# Mutations in an antibody Fv against a DUF3253 domain-containing protein

The target is a DUF3253 domain-containing protein from Rhodospirillum rubrum.

Target sequence: MPRPLPEARLVRETILDLCRAKGGGKTLCPTDIAKALVREGEDWHPYLAPVRREAFALAKAGEIGVFRKGKPIDPGAAHGVIRLGLPVAAPAEAAEGGEAP

Starting Fv, numbered sequentially along each chain: VH: QVQLQQSGPELVKPGASVKISCKASGYDITDAWMNWVKQRPGQGLEWIGRISLHYDIINYSEKFKGKATLTADKSSSTAYMHLSSLTSVDSAVYFCARNGPFGSLSSAMNYWGQGTSVTVSS VL: DILLTQSPAILSVSPGERVSLSCRASQSINSYIHWYQQRTNGSPRPLIKYTSELISGIPSRFSGSGSGTDFTLNINSVESEDIADYFCQQFSSPPLTFGAGTKLELK

The predicted pose of the binder on its target:
């Protein structure tokens, strides 16, 4: 009995919801997001790919951060084991560094 | 079988605080989200917030930030909601309600406590 | 916040009648809606999840339909035990929100 995977909008809202609820300086793994999306009795493993895809999109848009071993990483280089959280604010001294408006 | 048993009715004066308990049985309280919902007479249901011991997350509807504080204790299998600085608009029935395991946004609130009536009177 | 508007507020019926309860969302919620029943002095219980998925143990006279902004709960042949308040709840965007409900009562 096939069960439809959630739409990209629901996946994105779930990522944002959990990252915001977790708070600054804390992170979640993609498995935590996938588990929040499953229906009762459902296997969460198929949800990992949609979660990773939408997380990278949000990170490229600057709405979340991607982390490895507690350190922020470039979403474009985010392969392997990663964690998700609120973005790291630009340092005040380096705000003119030209990475963000 | 899953059951949520809430503490009894509260009659309090304005400015007081109350702490409502919700004792869970039939499952490990860390395995599911616990929501809190407010219902005033003649009005719909308002979502107050939720807590997950599994995710280590507590969050609140913006309306209830500063009003409600959610906690839970695994050893006693009990979730709590503390309501502070009570006024007449806080008079309501308050429910605890459990989502299905691991699903917070997409699962229905399958199990509800019996409700706790809080009456704030001058 | 997504506003859910339920109509009618009160619906008076005789046993055996077919009824339809409306829930309209202030923006598209796709199919991300649940329906709950609350009997007098009781707690809410889910009836329908994901617009049309009947919860286990709920009588087959209940059904749900809709998409986007317009949703309907149907009771094919009302029984006396169906006298209750009915609420829709969206889960498309936080915060979770409920409609104000429809009260179903006997004529």
């Amino acid at each position: 009995m096939p069960r439809p995977l959630p739409e990209a909008r629901l996946v994105r809202e779930t990522i944002l919801d959990l990252c915001r609820a977790k708070g600054g300086g804390k992170t979640l793994c993609p498995t935590d997001i996938a588990k929040a999306l499953v229906r009762e009795g459902e296997d969460w493993h198929p949800y990992l790919a949609p979660v990773r895809r939408e997380a990278f999109a949000l990170a490229k848009a600057g709405e979340i951060g991607v982390f490895r071993k507690g350190k922020p990483i470039d979403p474009g280089a985010a392969h392997g084991v990663i964690r998700l959280g609120l973005p790291v604010a630009a340092p005040a001294e380096a705000a003119e560094g030209g990475e963000a408006p | 079988q899953v059951q949520l048993q809430q503490s009894g009715p509260e009659l309090v004066k304005p400015g007081a605080s109350v702490k409502i308990s919700c004792k869970a049985s039939g499952y490990d309280i860390t395995d599911a989200w616990m929501n809190w919902v407010k219902q005033r007479p003649g009005q719909g249901l308002e979502w107050i917030g939720r807590i997950s011991l599994h995710y280590d997350i507590i969050n609140y509807s913006e309306k209830f930030k500063g009003k409600a504080t959610l906690t839970a204790d695994k050893s006693s299998s009990t979730a709590y909601m503390h309501l502070s600085s009570l006024t007449s608009v806080d008079s309501a029935v308050y429910f605890c309600a459990r989502n299905g395991p691991f699903g917070s946004l997409s699962s229905a609130m399958n199990y509800w406590g019996q409700g706790t009536s809080v009456t704030v009177s001058s | 916040d997504i506003l859910l508007t339920q109509s009618p507020a009160i619906l008076s019926v005789s046993p055996g009648e077919r009824v339809s309860l409306s829930c309209r969302a202030s923006q598209s919620i796709n199919s991300y809606i649940h329906w709950y029943q609350q009997r007098t002095n009781g707690s809410p219980r889910p009836l329908i999840k994901y617009t049309s998925e009947l919860i286990s143990g709920i009588p087959s006279r209940f059904s749900g339909s809709g998409s986007g902004t317009d949703f309907t709960l149907n009771i094919n042949s009302v029984e006396s035990e169906d006298i209750a308040d009915y609420f829709c709840q969206q889960f498309s965007s936080p915060p979770l929100t409920f409609g104000a409900g429809t009260k179903l009562e006997l004529k």

Every structure and binding outcome here is a computed prediction, and nothing has been measured.

## Heavy-chain position 57, CDR-H3 and the light-chain loops

The likely effect of heavy-chain I57K is weaker predicted binding than that of the incumbent, the best design so far. Ile57 in CDR-H2 rests against Ala21 and Lys22 on a target helix, whereas the variant cannot be placed reliably. The site probably depends on the fit of isoleucine, and a positive charge beside target Lys22 may add to the cost.

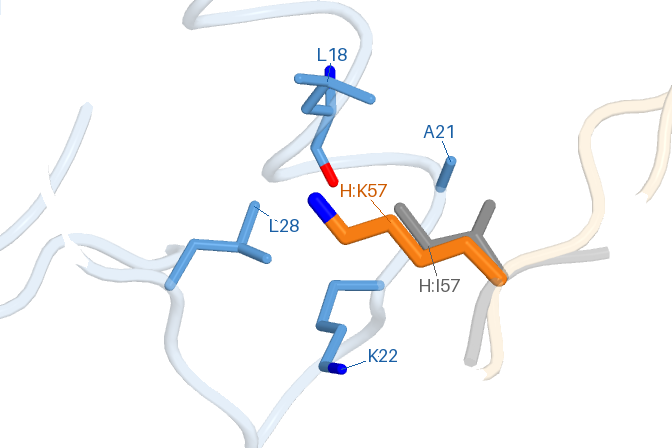
Heavy-chain I57K overlaid on the earlier design's pose near target Leu18, Ala21, Lys22 and Leu28, with the old side chain gray, the new one orange and target residues blue. Only one of the repeated predictions is pictured each time, with dashes for its possible hydrogen bonds; the text goes by what most predictions agree on, which may be fewer bonds.

Incorporating heavy-chain F102Y and light-chain Y32H together is predicted to leave affinity about the same. In CDR-H3, Phe102 lies against target Lys35, which Tyr102 only grazes. In CDR-L1, His32 keeps the tyrosine's contact with target Glu7 and Leu10 but loses its hydrogen bond to the Glu7 backbone. Retaining rings at both sites may be enough. Neither mutation is kept.

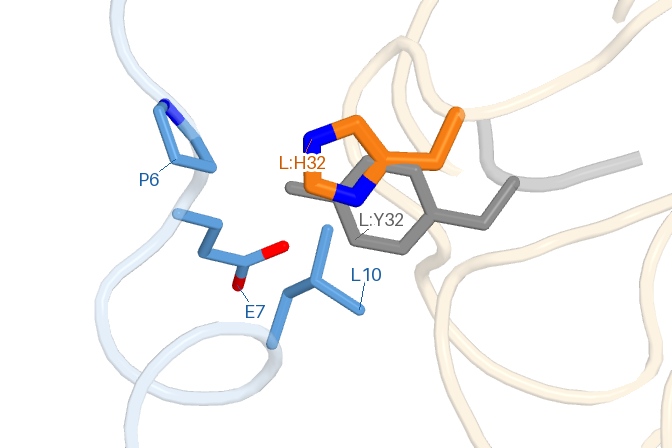
Light-chain Y32H beside target Pro6, Glu7 and Leu10.

What heavy-chain I57L does to predicted binding, relative to the incumbent, is reduce it. As with lysine, no dependable pose emerges to replace the one with Ile57 against target Ala21 and Lys22. Leucine is just as large and similarly hydrophobic, which suggests that isoleucine's branching close to the backbone matters. Ile57 stays.

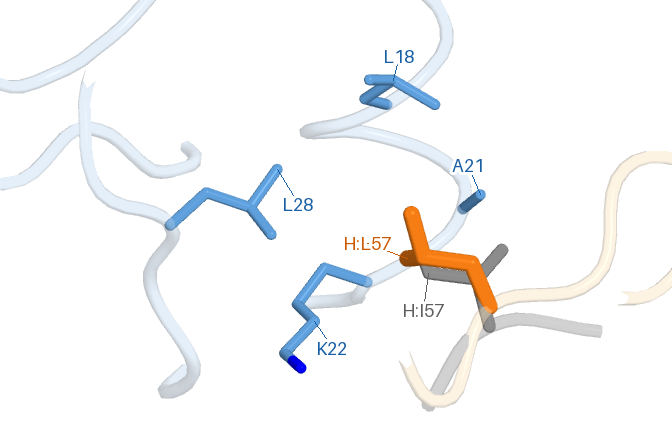
Heavy-chain I57L beside target Leu18, Ala21, Lys22 and Leu28.

It seems that light-chain S93K, placed in the incumbent, is inconsequential for modelled binding. Serine and lysine at this CDR-L3 position both just brush target Glu13, and no salt bridge forms. Elsewhere, light-chain Ser92 loses its hydrogen bond to target Arg9, and light-chain Lys49 approaches the like-charged target Arg3. The mutation is dropped.

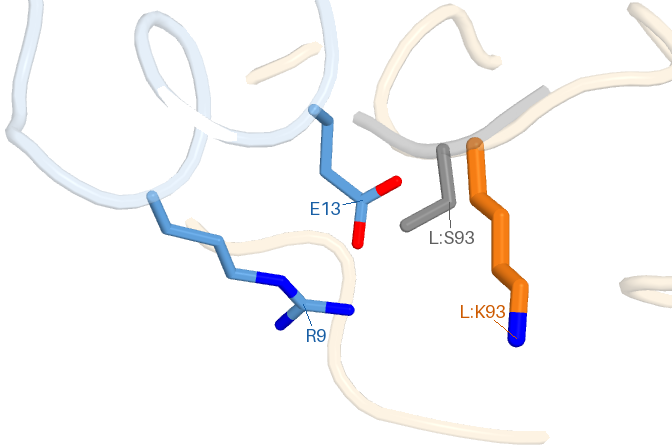
Light-chain S93K beside target Arg9 and Glu13.

## CDR-H3 and CDR-L1

The likely effect of heavy-chain P101G is that predicted binding gets stronger. Pro101 has no consistent contact with the target, and Gly101 makes only a faint one with target Glu40, too little to explain the gain. Glycine may let CDR-H3 settle more comfortably, and it supplies the backbone NH that proline lacks. This variant becomes the incumbent.

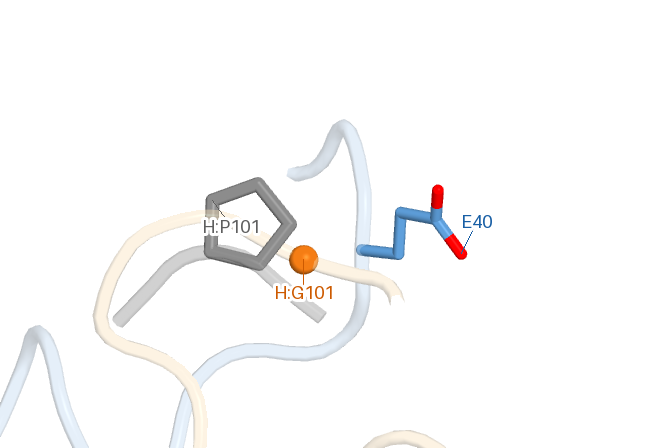
Heavy-chain P101G beside target Glu40.

Incorporating heavy-chain G101R and light-chain N30K is expected to reduce affinity sharply. In the incumbent, Gly101 skims target Glu40, while Asn30 in CDR-L1 lies against target Glu7 and hydrogen-bonds to it. Although both new charges are introduced near glutamates, the variant has no reliable pose. The long side chains may not fit, but either mutation could be responsible, and both are discarded.

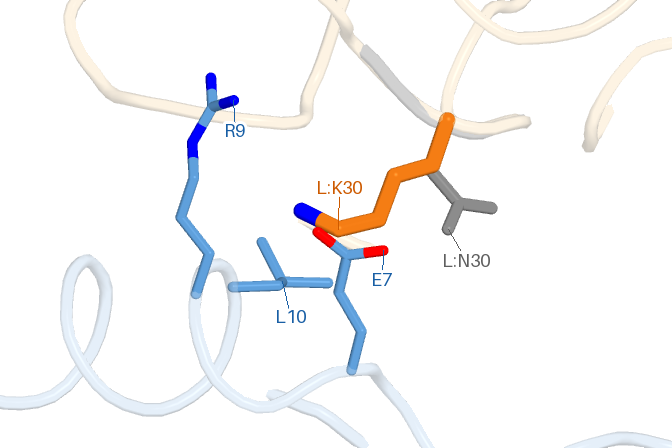
Light-chain N30K overlaid on the earlier design's pose near target Glu7, Arg9 and Leu10.

What heavy-chain S106Y does to computed binding is improve it. Ser106 hydrogen-bonds to the backbone of target Leu37. Tyr106 instead nestles against target Leu10, Thr14 and Leu37, and hydrogen-bonds to Thr14. Its ring probably covers a nonpolar patch spanning two helices that serine is too small to fill. The mutation is carried forward.

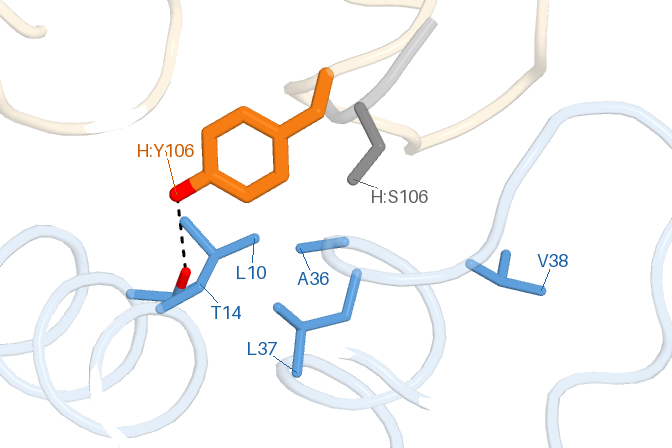
Heavy-chain S106Y among target Leu10, Thr14, Ala36, Leu37 and Val38.

## CDR-H2, CDR-L2 and CDR-H3

It seems that heavy-chain Y55K with light-chain E53W is highly unfavorable to predicted binding. Tyr55 in CDR-H2 leans on target Asp32 and hydrogen-bonds through its backbone to target Lys22. Glu53 in CDR-L2 forms salt bridges with target Arg3 and Arg39. The variant yields no trustworthy pose. Losing the ring, the acid or both could account for this, and the incumbent stands.

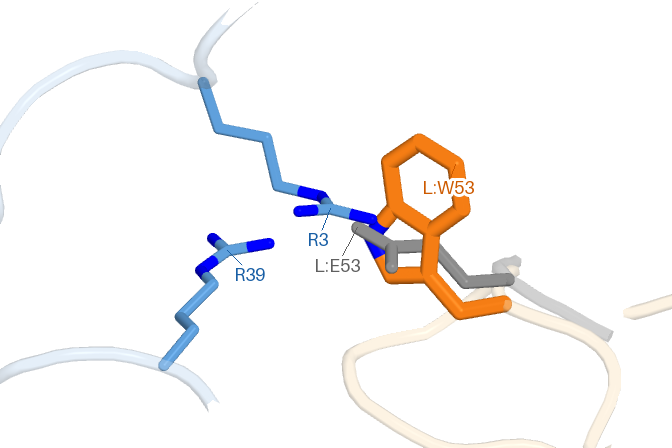
Light-chain E53W overlaid on the earlier design's pose near target Arg3 and Arg39.

The likely effect of heavy-chain Y106Q with light-chain Y50W is weaker modelled binding. Gln106 still reaches target Leu10 and Leu37 but loses both the packing and the hydrogen bond at Thr14. Trp50 in CDR-L2 lies against target Arg39, as the tyrosine does, and heavy-chain Ser104 gains contact with target Val38. The loss at Thr14 is a plausible cause, though the tryptophan may contribute. Neither mutation is retained.

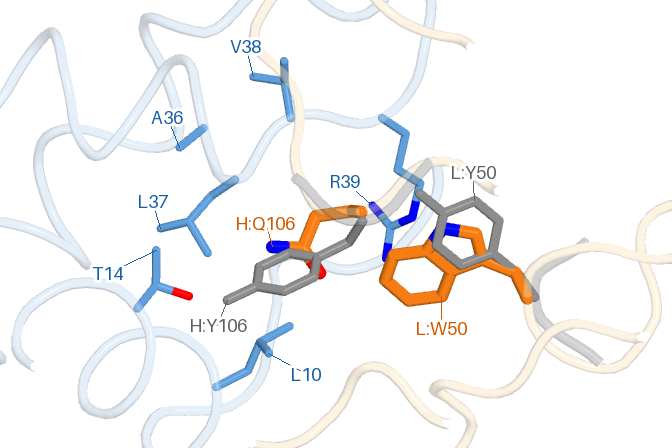
Heavy-chain Y106Q and light-chain Y50W near target Leu10, Thr14, Ala36, Leu37, Val38 and Arg39.

Incorporating heavy-chain Y55G is predicted to reduce affinity. Glycine preserves the backbone hydrogen bond to target Lys22 but has no side chain to set against target Asp32. New hydrogen bonds, from heavy-chain Ser104 to the target Lys35 backbone and from light-chain Ser93 to target Glu13, apparently do not compensate. The side chain therefore seems to matter, and Tyr55 remains.

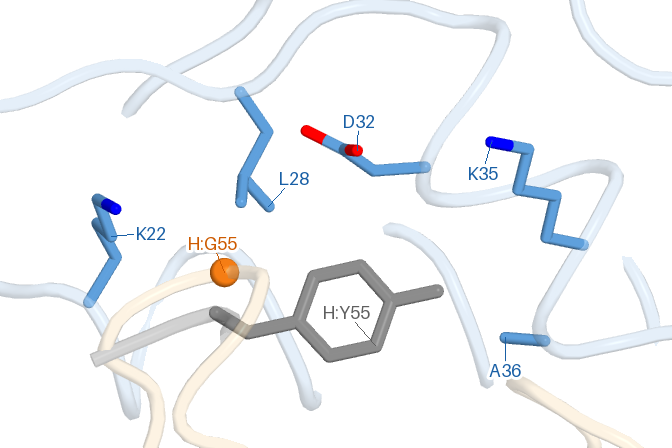
Heavy-chain Y55G near target Lys22, Leu28, Asp32, Lys35 and Ala36.

What the heavy-chain N59S/L105I variant does to predicted binding is improve it. Ser59 in CDR-H2, like the asparagine, only grazes target Asp17 and Ala21. Ile105 in CDR-H3 keeps leucine's packing and backbone hydrogen bond with target Ala36 but gives up contact with Leu18. Heavy-chain Asn110 gains a hydrogen bond to target Glu40, while light-chain Asn30 loses its packing against target Glu7. These shifts do not clearly explain the gain, and neither mutation can be credited alone. Both enter the incumbent.

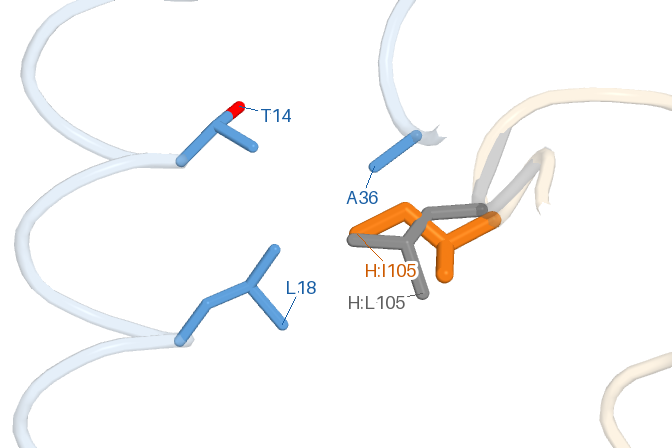
Heavy-chain L105I beside target Thr14, Leu18 and Ala36.

It seems that heavy-chain Y55F makes little difference to computed binding. Phenylalanine retains both the contact with target Asp32 and the backbone hydrogen bond to target Lys22. Taken with the glycine result, this suggests that the ring is useful and the hydroxyl dispensable. The incumbent keeps tyrosine.

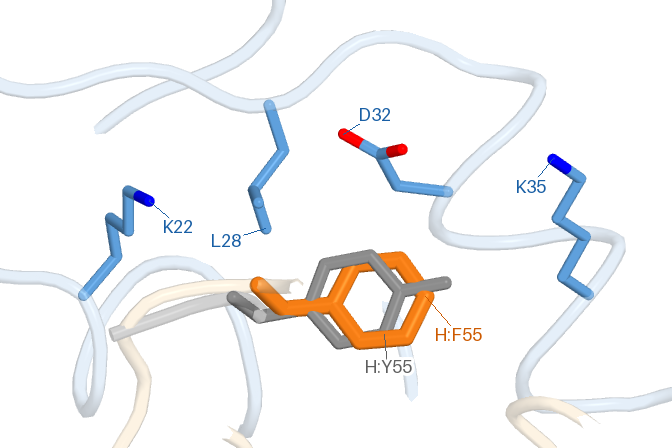
Heavy-chain Y55F near target Lys22, Leu28, Asp32 and Lys35.

The likely effect of heavy-chain G101Y with light-chain E53Y is that predicted binding gets much weaker. In the incumbent, the Gly101 backbone now hydrogen-bonds to target Glu40, and Glu53 pairs with target Arg3 and Arg39. The variant cannot be positioned with confidence. A ring may crowd position 101, and tyrosine cannot replace the charge at position 53. Each site has changed only as part of a pair since Gly101 was adopted, so their separate costs are unknown. Both mutations are rejected.

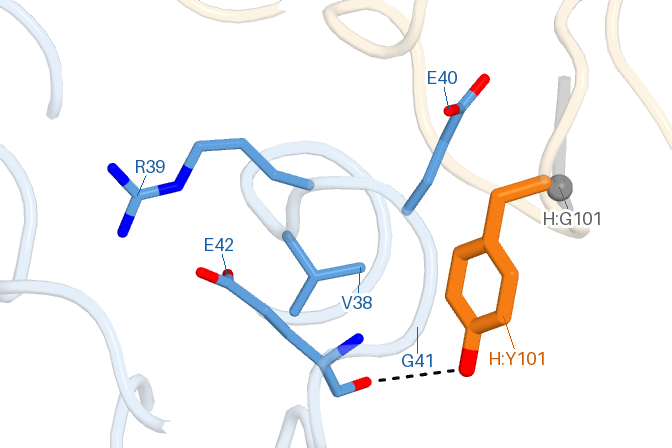
Heavy-chain G101Y near target Val38, Arg39, Glu40, Gly41 and Glu42.

## Heavy-chain position 56, CDR-H3 and CDR-L3

Incorporating heavy-chain D56V is not expected to alter affinity appreciably. Asp56 in CDR-H2 has only glancing contact with target Lys22 and Lys26, and valine just brushes Lys22. Light-chain Asn30 regains its packing against target Glu7. The aspartate forms no salt bridge, which may be why its charge is expendable. The incumbent is unchanged.

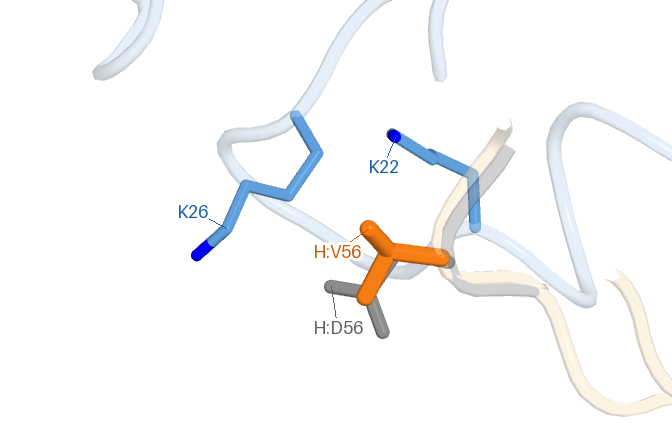
Heavy-chain D56V beside target Lys22 and Lys26.

What heavy-chain G100K does to modelled binding is essentially nothing. Gly100 in CDR-H3 hardly reaches target Glu40. Lysine lies against it without forming a salt bridge, and heavy-chain Asn110 loses its hydrogen bond to the same glutamate. One interaction may simply replace the other, and Gly100 stays.

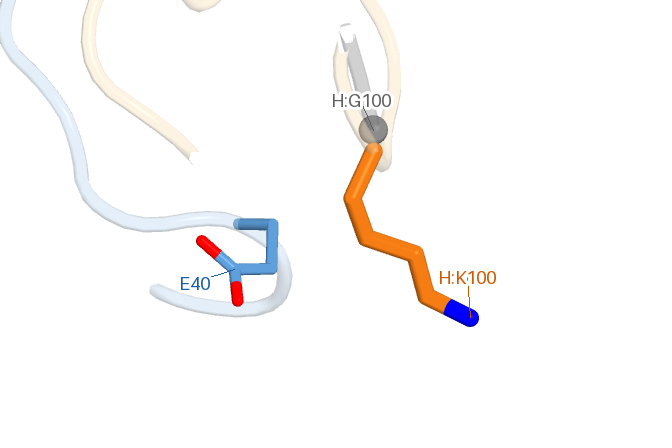
Heavy-chain G100K beside target Glu40.

It seems that heavy-chain I105F is unfavorable to predicted binding. Phenylalanine keeps the packing and backbone hydrogen bond with target Ala36 and also reaches Leu18. Heavy-chain Ser104 gains a hydrogen bond to the Ala36 backbone, and light-chain Asn30 gains packing against target Glu7, while light-chain Pro94 loses contact with target Glu13. The contacts do not readily explain the decline, though the larger ring may nudge the Fv out of its preferred seating. Ile105 is retained.

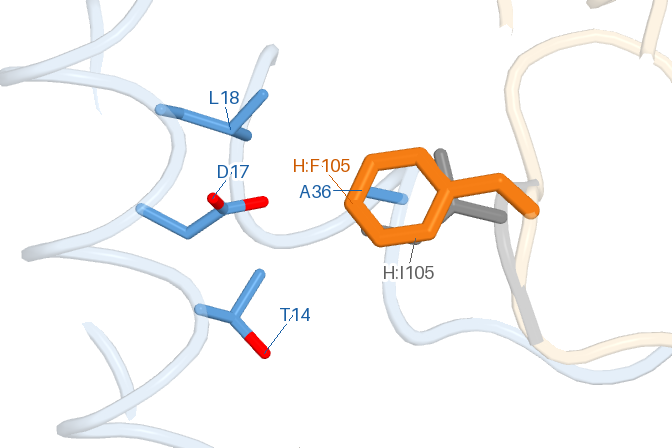
Heavy-chain I105F near target Thr14, Asp17, Leu18 and Ala36.

The likely effect of light-chain S93T is that predicted binding gets neither stronger nor weaker. Ser93 skims target Arg9 and Glu13, whereas threonine hydrogen-bonds to Arg9. As with lysine, the position appears tolerant, perhaps because it is exposed enough for water to compete for polar contacts. The mutation is not adopted.

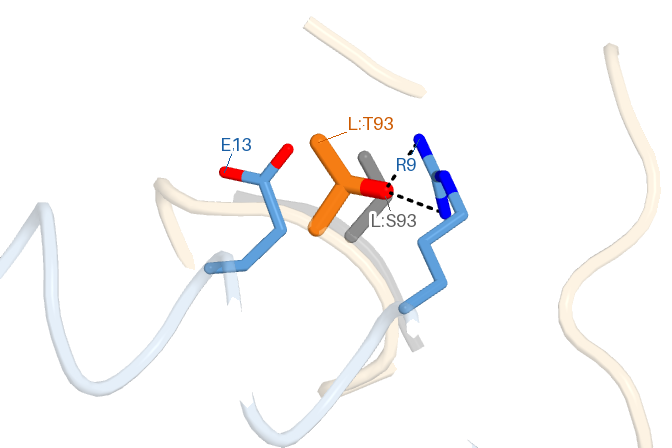
Light-chain S93T beside target Arg9 and Glu13.

Incorporating heavy-chain G103L is predicted to leave affinity much as it is. Glycine and leucine at this CDR-H3 position both make only marginal contact with target Lys35 and Ala36, and light-chain Asn30 again gains packing against target Glu7. The added side chain apparently finds little surface to cover, so the incumbent stands.

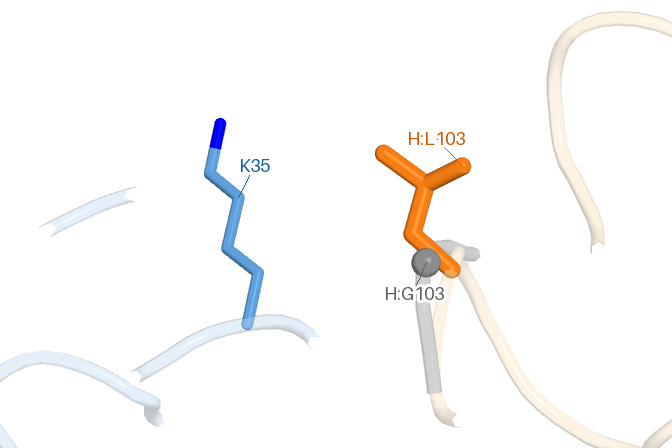
Heavy-chain G103L beside target Lys35.

## The resulting complex

The best design carries heavy-chain N59S/P101G/L105I/S106Y and an unchanged light chain. Its predicted binding is far better than that of the starting Fv, and its interface is modelled with confidence.

Final Fv: VH: QVQLQQSGPELVKPGASVKISCKASGYDITDAWMNWVKQRPGQGLEWIGRISLHYDIISYSEKFKGKATLTADKSSSTAYMHLSSLTSVDSAVYFCARNGGFGSIYSAMNYWGQGTSVTVSS VL: DILLTQSPAILSVSPGERVSLSCRASQSINSYIHWYQQRTNGSPRPLIKYTSELISGIPSRFSGSGSGTDFTLNINSVESEDIADYFCQQFSSPPLTFGAGTKLELK

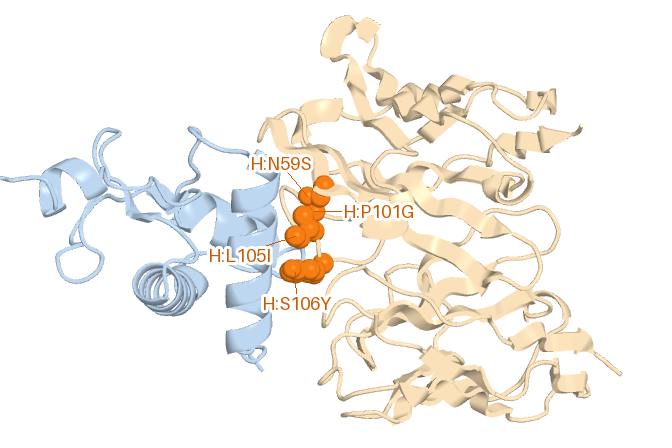
The whole final complex, with the target pale blue, the binder pale orange and side chains that differ from the start as orange spheres.

## What the target wants from a binder

The predictions favor well-fitted nonpolar and aromatic side chains against the target's helices. Heavy-chain position 106 is best served by tyrosine, which covers target Leu10, Thr14 and Leu37 and hydrogen-bonds to Thr14. Heavy-chain position 57 prefers isoleucine against target Leu18, Ala21, Lys22 and Leu28, with even leucine disfavored. Heavy-chain position 55 suits tyrosine or phenylalanine beside target Asp32. At heavy-chain position 105, next to target Ala36, isoleucine is preferred to phenylalanine, although its advantage over leucine is seen only together with N59S.

Near target Glu40, the models favor glycine at heavy-chain position 101, whose backbone forms a hydrogen bond there. They also support keeping light-chain Glu53 opposite target Arg3 and Arg39, and light-chain Asn30 beside target Glu7, though that evidence comes from paired mutations. Heavy-chain Trp33 against target Leu18 and heavy-chain Arg50 paired with target Asp17 are present in both the starting and final interfaces, but their importance is untested.

The changes to avoid, on these predictions, are losing the ring at heavy-chain position 55, reshaping Ile57, placing a ring at position 105 and, less certainly, adding bulk at position 101. Heavy-chain positions 56, 100 and 103 and light-chain position 93 tolerate the substitutions tried but gain nothing from them. An extra contact or a nearby opposite charge does not by itself improve predicted binding, and fit at the central positions appears to count for more.